A phenylalanine near the N-terminus of the multifunctional methyltransferase subunit Trm112 offers a binder an aromatic ring to lean on, with both hydrophobic and charged residues around it. The starting design is a 64-residue minibinder that lays two helices across this surface.

Target sequence: MKLLSLNFLTCAAKACKVSAASFPLHPKDAELVEDDIEVNPQLLLNVLPRLDWAALRTNATELGFPELPAEPPSAEQLQGDEKMLKDLHHLLMETQIMEGKLVCGNCGHEYAIREGIANFLLPSHLV

Starting binder: LEKLLKNLRIFIAEFLAFDAAQEEMRKNADGGDDEALERRFRRARDIYVEFIEEEMKLLEKMLE

In silico complex, binder last:
């Protein structure tokens, strides 16, 4: 599961749809692996404005990454800061959760991650 | 070559996992459209398609 994917996933439980605490999901006991993906600056510049930045900051801090800026960087800032560009590329494109859990902040349900695949199947009483 | 194929498998697996999650959330939604949720999933899908297309271009270049 790429860290990027966490930015688009919410708790699957019916009761959690009305709760702000259902997003983002919170990684727990995460084992990270790093993919080697060539930096494509334009791809990264296109993706950043499409993300929930506050959620990304929350997840990155939880996984032990350095705190992201409070505001998303502009295209101009990224074009002028090669280190920031490479750090965001590493976080978004190269970082994967291989093992662990995603925890709902509202209901506490734990979605297992095994071999990089999160399982969002719920017991029948929660759907 | 091997590394490029691994990267394609990773992106495709993520796309399929995300599509499965979206389908489960639709089943949990009792007949209603959630326009904000669908917009979020469409944006994520478009990003993953863009990743796969970039890796395919690199593969095509290597096979040339």
């Amino acid at each position: 599961m790429k860290l990027l994917s966490l930015n688009f996933l919410t708790c699957a439980a019916k009761a959690c749809k009305v709760s702000a605490a259902s997003f983002p999901l919170h990684p727990k006991d995460a084992e990270l692996v790093e993919d080697d993906i060539e930096v494509n600056p334009q791809l990264l510049l296109n993706v950043l404005p499409r993300l929930d930045w506050a959620a990304l900051r929350t997840n990155a801090t939880e996984l032990g990454f350095p705190e992201l800026p409070a505001e998303p960087p502009s295209a101009e800032q990224l074009q002028g800061d090669e280190k920031m560009l490479k750090d965001l590329h590493h976080l978004l494109m190269e970082t994967q959760i291989m093992e662990g859990k995603l925890v709902c902040g509202n209901c506490g349900h734990e979605y297992a991650i095994r071999e990089g695949i999160a399982n969002f199947l719920l017991p029948s009483h929660l759907v | 070559l091997e590394k490029l194929l691994k990267n394609l498998r990773i992106f495709i697996a993520e796309f399929l996992a995300f599509d499965a999650a979206q389908e489960e959330m639709r089943k949990n939604a009792d007949g209603g459209d959630d326009e904000a949720l669908e917009r979020r999933f469409r944006r994520a899908r478009d990003i993953y398609v863009e990743f796969i297309e970039e890796e395919m271009k690199l593969l095509e270049k290597m096979l040339e």

Every structure and binding effect here comes from computation, and none has been measured. Each mutant is compared with its parent, the best design up to that point. Swaps are always in the binder.

## Mutant 1

True or false: Lys3Ser with Phe51Leu makes a weaker binder. False; predicted binding hardly shifts, and the parent stays.

Lys3, on helix 1, gives up a salt bridge to target Asp36. On helix 2, Phe51 sits in a hydrophobic patch formed by the target's Leu4, Leu43, Val47 and Met93. Leucine reaches only Leu43 and Met93, but it keeps the position nonpolar, which may be enough.

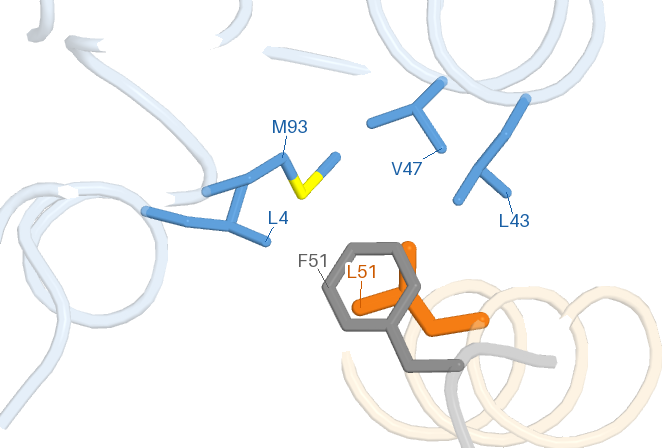
Phe51Leu with target Leu4, Leu43, Val47 and Met93, showing the old side chain in gray, the new in orange and the target's residues in blue. Each close-up shows one of several predicted models, with close polar atoms joined by dashes; the text follows the consensus of the predictions, so the two can differ.

## Mutant 2

Does Glu14Asp make the association less stable? No, it is predicted to become more stable, and this mutant becomes the parent.

Glu14, on helix 1, touches target Met1 and Lys2 and hydrogen-bonds to Ser5 and the Lys2 backbone. Aspartate, one methylene shorter, trades those bonds for a salt bridge with Lys2, so it probably places the same charge better. Binder Lys6 also gains a salt bridge to target Asp36.

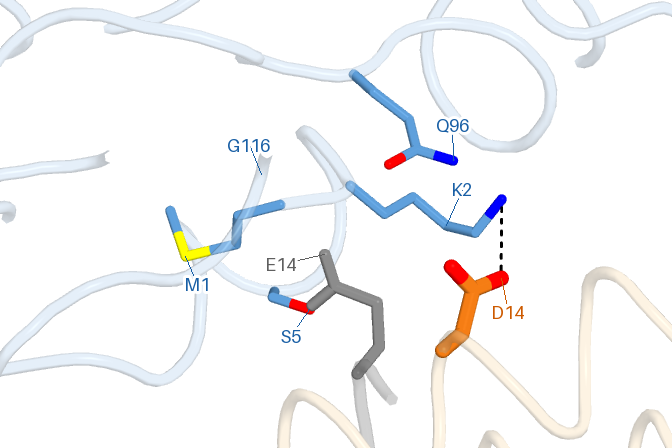
Glu14Asp with target Met1, Lys2, Ser5, Gln96 and Gly116.

## Mutant 3

True or false: the Lys3Arg, Glu24Met mutant binds less tightly than its parent. False; it is predicted to bind more tightly, and both swaps are carried forward.

Lys3 now only grazes target Glu38, whereas arginine forms a salt bridge with it. Further along helix 1, Glu24 skims the target's C-terminal loop, while methionine settles against Asn119, Phe120 and Leu121. A flexible nonpolar chain plausibly suits that largely hydrophobic stretch better than a carboxylate, though either swap could supply the gain.

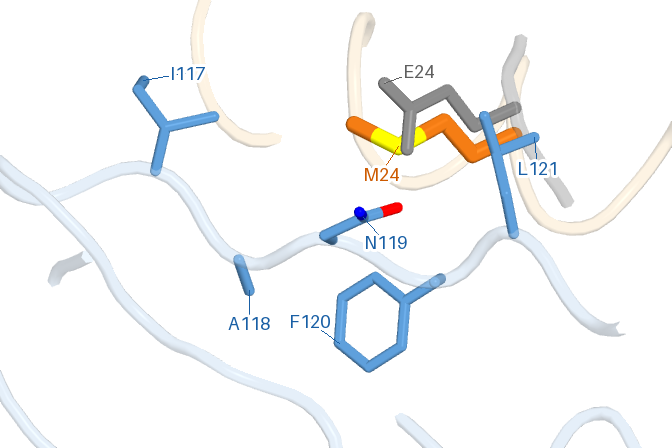
Glu24Met with the target's Ile117 through Leu121.

## Mutant 4

Suppose the budget covers only mutants that improve binding. Does Leu37Ala with Phe51Leu qualify? It doesn't; predicted binding is flat, and neither swap is kept.

Leu37, on helix 2, only brushes target Thr10, so alanine has little to lose. Leu51 again lets go of target Leu4 and Val47 at no evident cost.

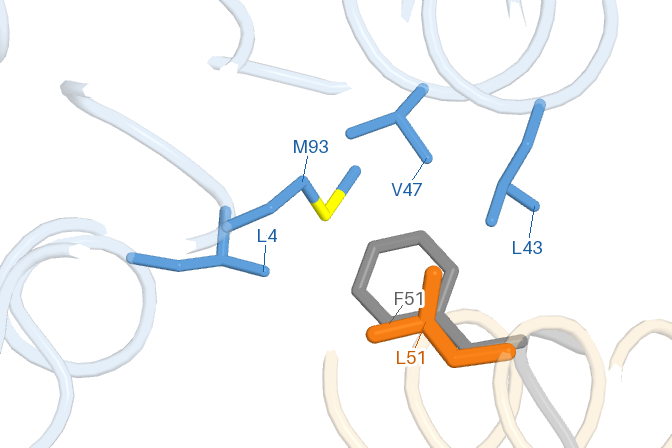
Phe51Leu with target Leu4, Leu43, Val47 and Met93.

## Mutant 5

Is there any binding penalty from Lys6Phe, Asn7Met and Arg43Trp together? Yes, a large one is predicted, and the parent stays.

The mutant cannot be placed reliably on the target, so only the old contacts offer clues. Lys6 pairs with target Asp36, binder Asn7 hydrogen-bonds to the backbone of target Glu38, and Arg43 rests on target Phe8. Two hydrophobic side chains may be a poor match for that acidic loop, but the tryptophan could also be responsible.

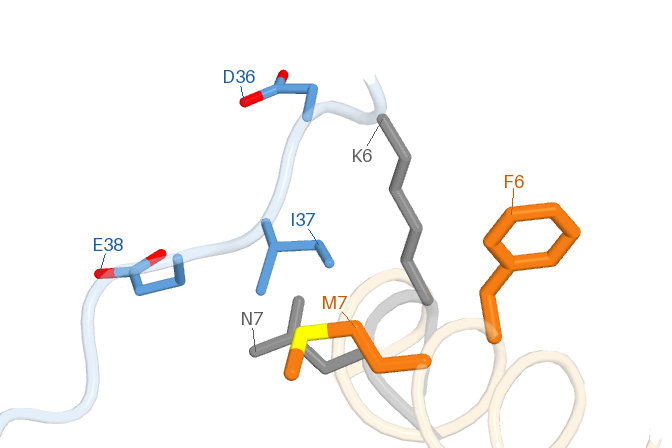
Asn7Met and Lys6Phe, laid onto the parent's pose, with target Asp36, Ile37 and Glu38.

## Mutant 6

True or false: combining Ala20Gln, Met25Ile and Ala44Gly weakens binding. False; the prediction is a stronger binder, which becomes the parent.

Ile25, on helix 1, keeps methionine's contacts with target Leu9 and Phe120 and adds Ala12, suggesting that a branched chain fits this nonpolar spot well. Gln20 just reaches target Ile117. Gly44 eases away from target Phe8, which alanine rests against. The isoleucine is an appealing explanation, but it is not tested alone.

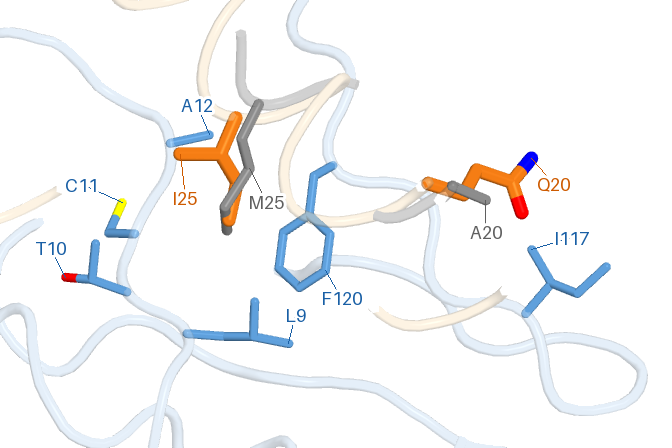
Met25Ile and Ala20Gln with target Leu9, Thr10, Cys11, Ala12, Ile117 and Phe120.

## Mutant 7

Does Phe11Ile destabilize the complex? Yes, the modelled association is less stable, so Phe11 stays.

From helix 1, the ring reaches target Ile37 and Met93, while isoleucine makes no lasting contact. Binder Asp14 and Tyr48 also lose hydrogen bonds to the target. Both side chains are hydrophobic, so reach and shape probably make the difference.

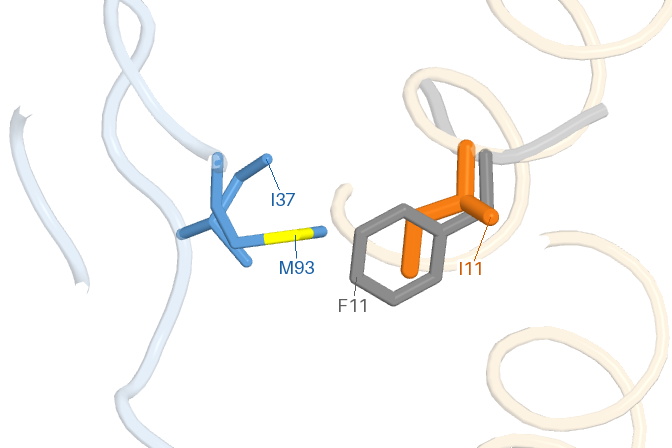
Phe11Ile with target Ile37 and Met93.

## Mutant 8

True or false: the Asn7Phe, Glu50Arg mutant binds less tightly than its parent. True; it is predicted to bind far less tightly and is dropped.

No trustworthy pose emerges. In the parent, Glu50 on helix 2 forms a salt bridge with target Arg50 and a hydrogen bond with Asn46, so arginine would set positive against positive. Phenylalanine also adds bulk where binder Asn7 lightly meets target Asp36, Ile37 and Glu38. Either could disrupt the fit.

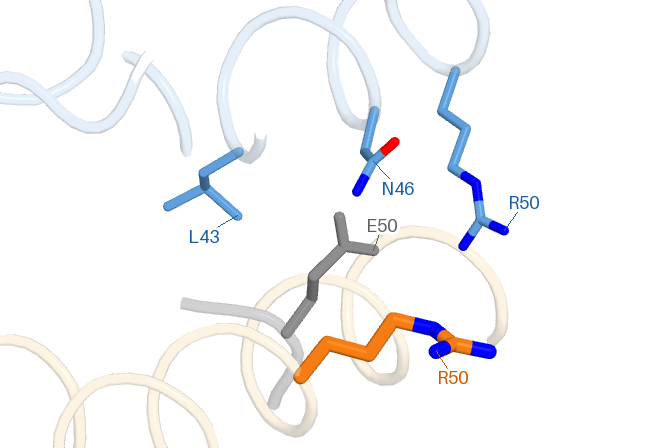
Glu50Arg with target Leu43, Asn46 and Arg50.

## Mutant 9

If only better binders are worth making, does the mutant with Asn7His, Asn28Gln and Glu54Met qualify? It doesn't; predicted binding falls sharply, and the parent stays.

His7 presses against target Asp36, Ile37 and Glu38. Gln28 adds a hydrogen bond to the backbone of target Leu122, and Met54 adds Gln42 to its contact with target Leu43. These gains do not explain the result. Binder Ile10 and Phe11 both lose target Ile37, however, so the histidine may displace more useful packing.

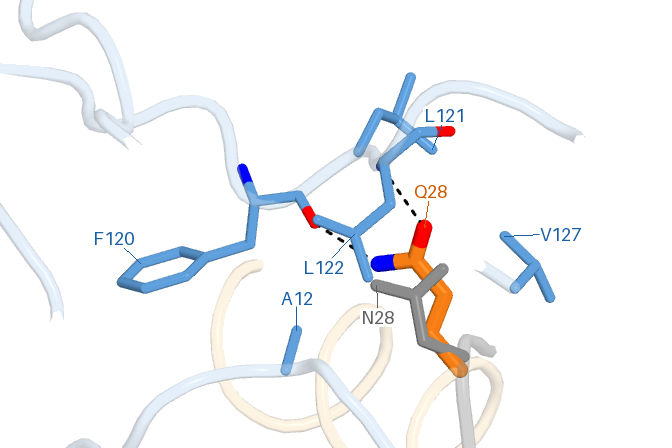
Asn28Gln with target Ala12, Phe120, Leu121, Leu122 and Val127.

## Mutant 10

Any binding penalty from Gln20Ile with Phe51His? Yes, a penalty is predicted, and neither swap is kept.

Ile20 loses glutamine's faint touch on target Ile117. His51 keeps target Leu43, Val47 and Met93 but loses Leu4. Leucine gave up more there without apparent harm, so any cost from histidine probably comes from its polarity. Binder Phe11 also slips off target Met93.

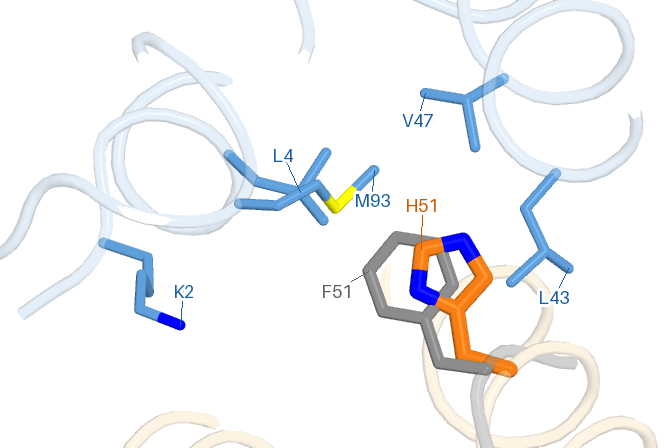
Phe51His with target Lys2, Leu4, Leu43, Val47 and Met93.

## Mutant 11

True or false: Arg40Ser makes a weaker binder. False; computed binding is about the same, and the parent stays.

Arg40, on helix 2, lies against target Phe8 and Phe23. Serine instead hydrogen-bonds to the Phe8 backbone, while binder Arg43 picks up hydrogen bonds to target Asn7 and the Arg50 backbone. The new polar contacts may offset the lost packing.

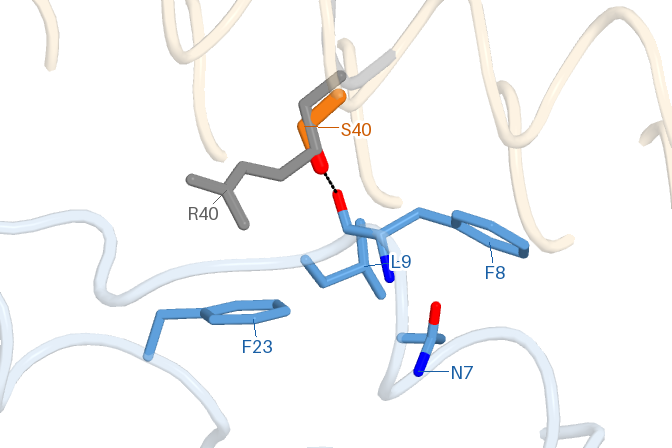
Arg40Ser with target Asn7, Phe8, Leu9 and Phe23.

## Mutant 12

Do Ile10Phe and Phe11Leu make the association less stable? Yes, predicted stability drops, and both are discarded.

Phe10 touches the same target residues as isoleucine, Asp35 and Ile37. Leu11 loses target Ile37 and only grazes Met93, and binder Asp14 and Tyr48 lose the same hydrogen bonds as with Phe11Ile. That resemblance points to position 11, where a neighboring ring seems to be no substitute.

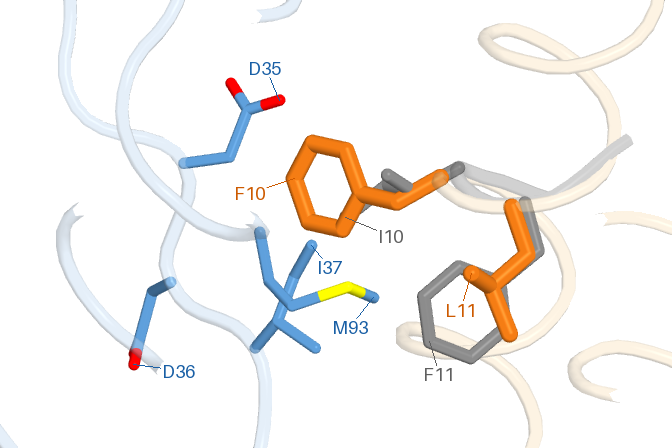
Ile10Phe and Phe11Leu with target Asp35, Asp36, Ile37 and Met93.

## Mutant 13

True or false: the Asn28Gln, Phe51Met mutant binds less tightly than its parent. False; predicted binding is roughly equal, so the parent stays.

Gln28, on helix 1, keeps asparagine's contacts and adds a hydrogen bond to the backbone of target Leu122. Met51 holds the hydrophobic patch apart from target Val47, again suggesting that a nonpolar chain will do. The result also makes Asn28Gln a less likely cause of the drop in mutant 9.

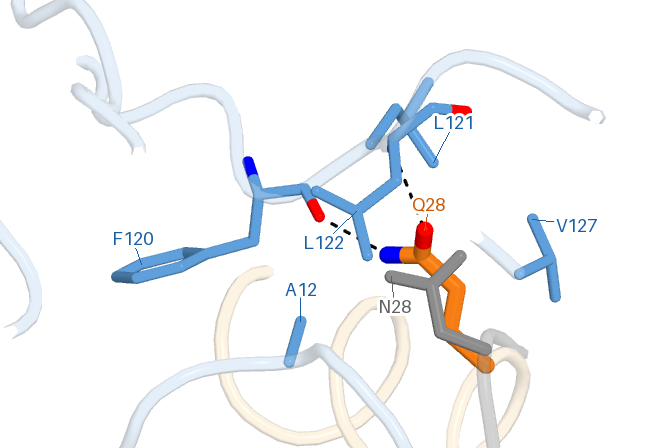
Asn28Gln with target Ala12, Phe120, Leu121, Leu122 and Val127.

## Mutant 14

Does Phe18Lys with Glu50His earn a place in a budget reserved for improvements? It doesn't; predicted binding falls steeply, and the parent stays.

The mutant has no dependable pose. Phe18, on helix 1, rests on target Phe8 and Leu9, where lysine would bring a charge onto a hydrophobic surface. Histidine removes the negative charge that pairs with target Arg50. Both are plausible causes.

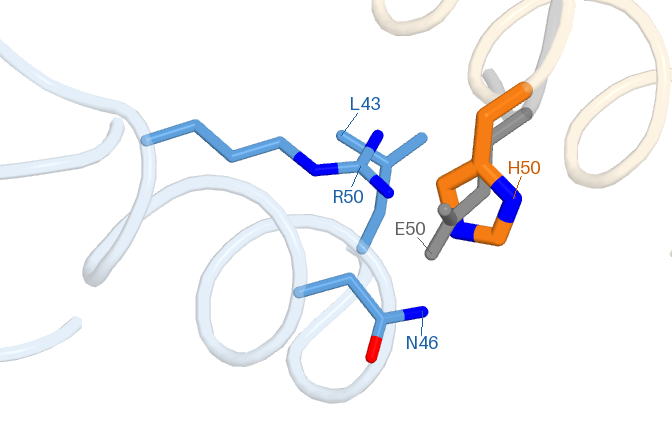
Glu50His with target Leu43, Asn46 and Arg50.

## Mutant 15

Any binding penalty from Asn28His, Phe41Leu and Arg43Glu? None; the prediction shows a bonus, and this mutant becomes the parent.

Glu43, on helix 2, stays on target Phe8 and gains a salt bridge with target Arg50, while binder Arg40 gains hydrogen bonds to target Asn7. His28 bonds to the backbones of target Phe120 and Leu122, where asparagine bonds only to Phe120. Position 41 scarcely meets the target before or after. Glutamine made the same backbone bonds without a net gain, so the charge reversal is the likelier contributor, though it is not isolated.

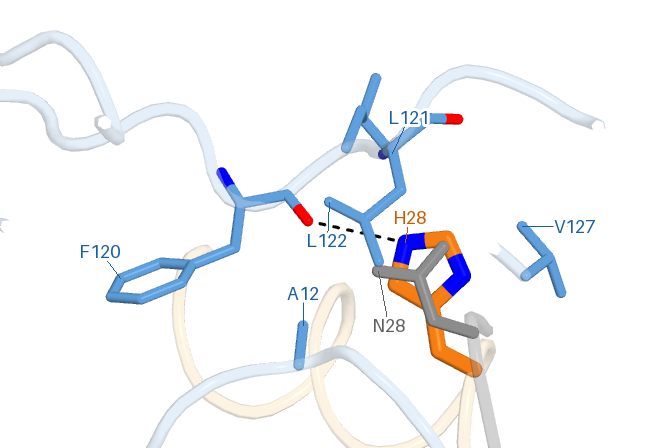
Asn28His with target Ala12, Phe120, Leu121, Leu122 and Val127.

## Mutant 16

True or false: Phe51Arg makes a weaker binder. True; it is predicted to be much weaker, so Phe51 stays.

Arginine keeps only target Leu43 from the hydrophobic patch and brings its positive charge close to target Lys2. Lost packing and repulsion probably combine, and the disturbance extends to helix 1, where Lys6 and Ile10 lose target contacts.

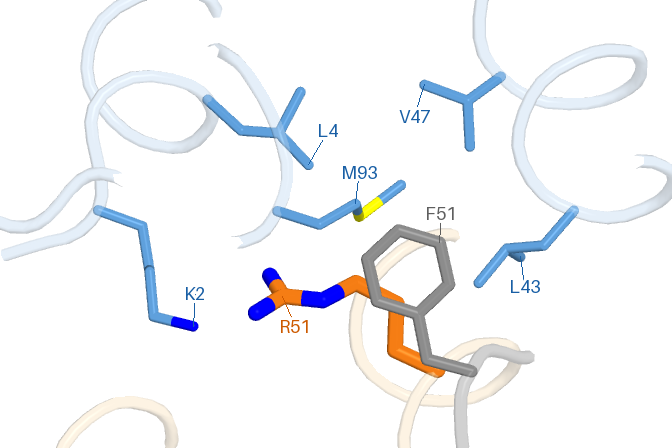
Phe51Arg with target Lys2, Leu4, Leu43, Val47 and Met93.

## Mutant 17

Do Ile25Pro, Arg40Tyr and Ile47Ala make the complex less stable? Yes, far less stable in the prediction, and all three are dropped.

The binder shifts on the target. Pro25 loses target Leu9, Ala12 and Phe120, and proline tends to distort helices. Tyr40 trades hydrogen bonds with target Asn7 and Arg50 for one to the Phe8 backbone, while Ala47 still touches target Phe8 and Arg50. Proline is the leading suspect, though the swaps cannot be separated.

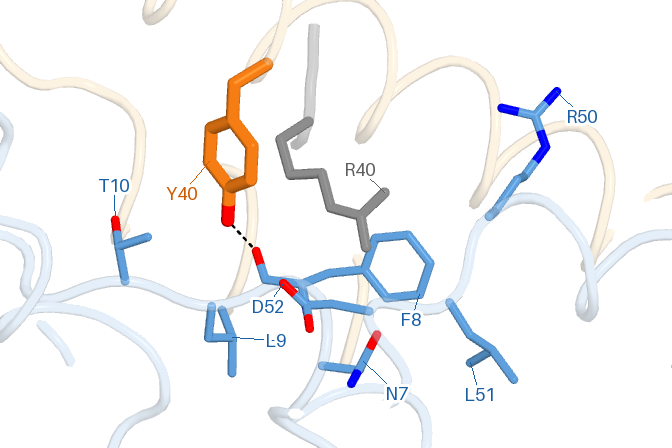
Arg40Tyr with target Asn7, Phe8, Leu9, Thr10, Arg50, Leu51 and Asp52.

## Mutant 18

True or false: the mutant with His28Gln, Tyr48Gln and Phe51Leu binds less tightly than its parent. True; it is expected to bind less tightly, and the parent stays.

Tyr48, on helix 2, lies against target Lys2 and Leu4 and hydrogen-bonds to both the side chain and backbone of Ser5. Glutamine keeps only the side-chain bond. Gln28 loses histidine's backbone bonds, and Leu51 again covers less of its patch. Those two residues appeared in earlier mutants with little net effect, which casts suspicion on losing the tyrosine.

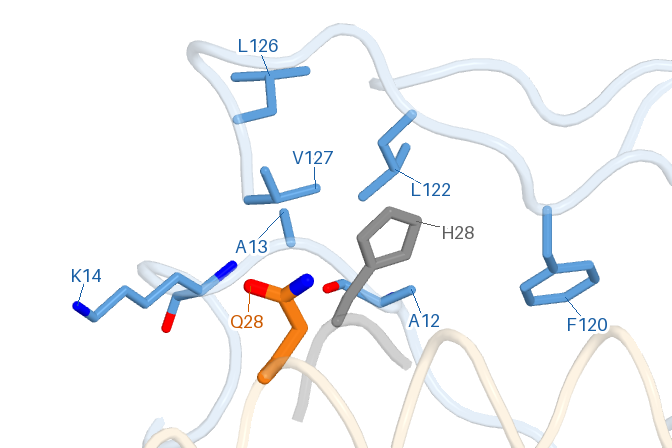
His28Gln with target Ala12, Ala13, Lys14, Phe120, Leu122, Leu126 and Val127.

## Mutant 19

With funds only for improved binders, does the mutant with Glu43Arg, Tyr48Asp and Glu55Asp qualify? It doesn't; predicted binding drops sharply, and the parent stays.

Its pose is too uncertain to read. Arg43 undoes a salt bridge to target Arg50, Asp48 replaces the ring beside target Lys2 and Leu4 with a small charged group, and Glu55 had only slight contact to lose. Earlier parents accommodated Arg43, so Tyr48Asp probably contributes substantially.

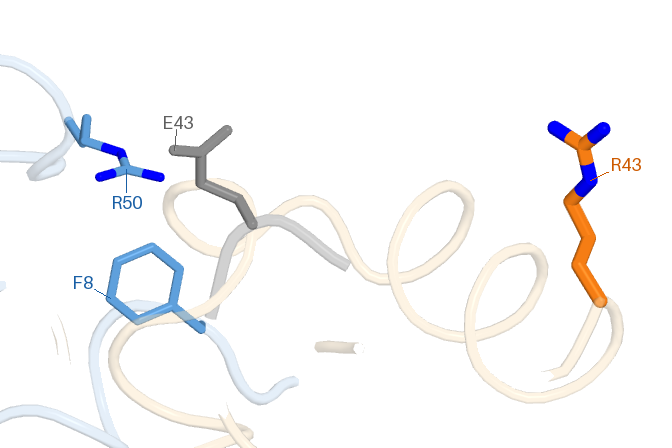
Glu43Arg, laid onto the parent's pose, with target Phe8 and Arg50.

## What the target asks of a binder

The best design overall is mutant 15, carrying Lys3Arg, Glu14Asp, Ala20Gln, Glu24Met, Met25Ile, Asn28His, Phe41Leu, Arg43Glu and Ala44Gly. It is predicted to bind far better than the starting design, with a confidently modelled interface.

Final binder: LERLLKNLRIFIADFLAFDQAQEMIRKHADGGDDEALERRLREGRDIYVEFIEEEMKLLEKMLE

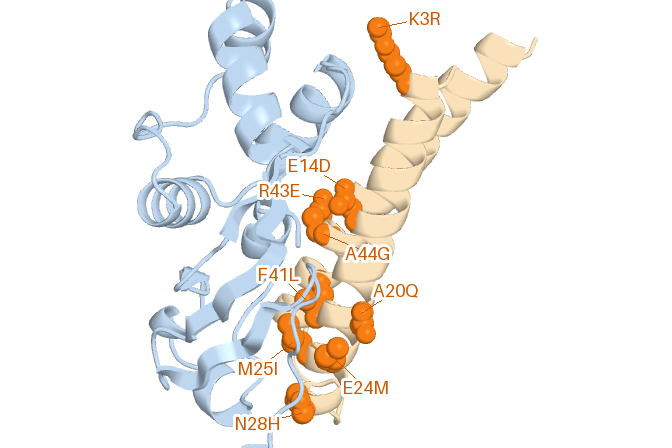
The whole final complex, with the target in pale blue, the binder in pale orange and the side chains that differ from the start as orange spheres.

The predictions favor a hydrophobic core on both helices. On helix 1, Phe11 reaches target Ile37, Leu43 and Met93, Phe18 covers target Phe8 and Leu9, and Met24 and Ile25 meet target Phe120. On helix 2, Ile47 rests on target Phe8, and Tyr48 combines packing with hydrogen bonds to target Ser5. Position 51 needs a nonpolar side chain, with leucine and methionine apparently serving about as well as phenylalanine.

Around that core they favor matched charges and hydrogen bonds: Asp14 for target Lys2, Glu43 and Glu50 for target Arg50, Lys6 for target Asp36, and His28 for the backbone of the target's C-terminal loop.

The clearest things to avoid are isoleucine at position 11 and arginine at 51, each predicted to weaken binding on its own. On evidence from combined swaps only, the predictions also disfavor larger residues at 7, leucine at 11, lysine at 18, proline at 25, and losing Tyr48 or Glu50.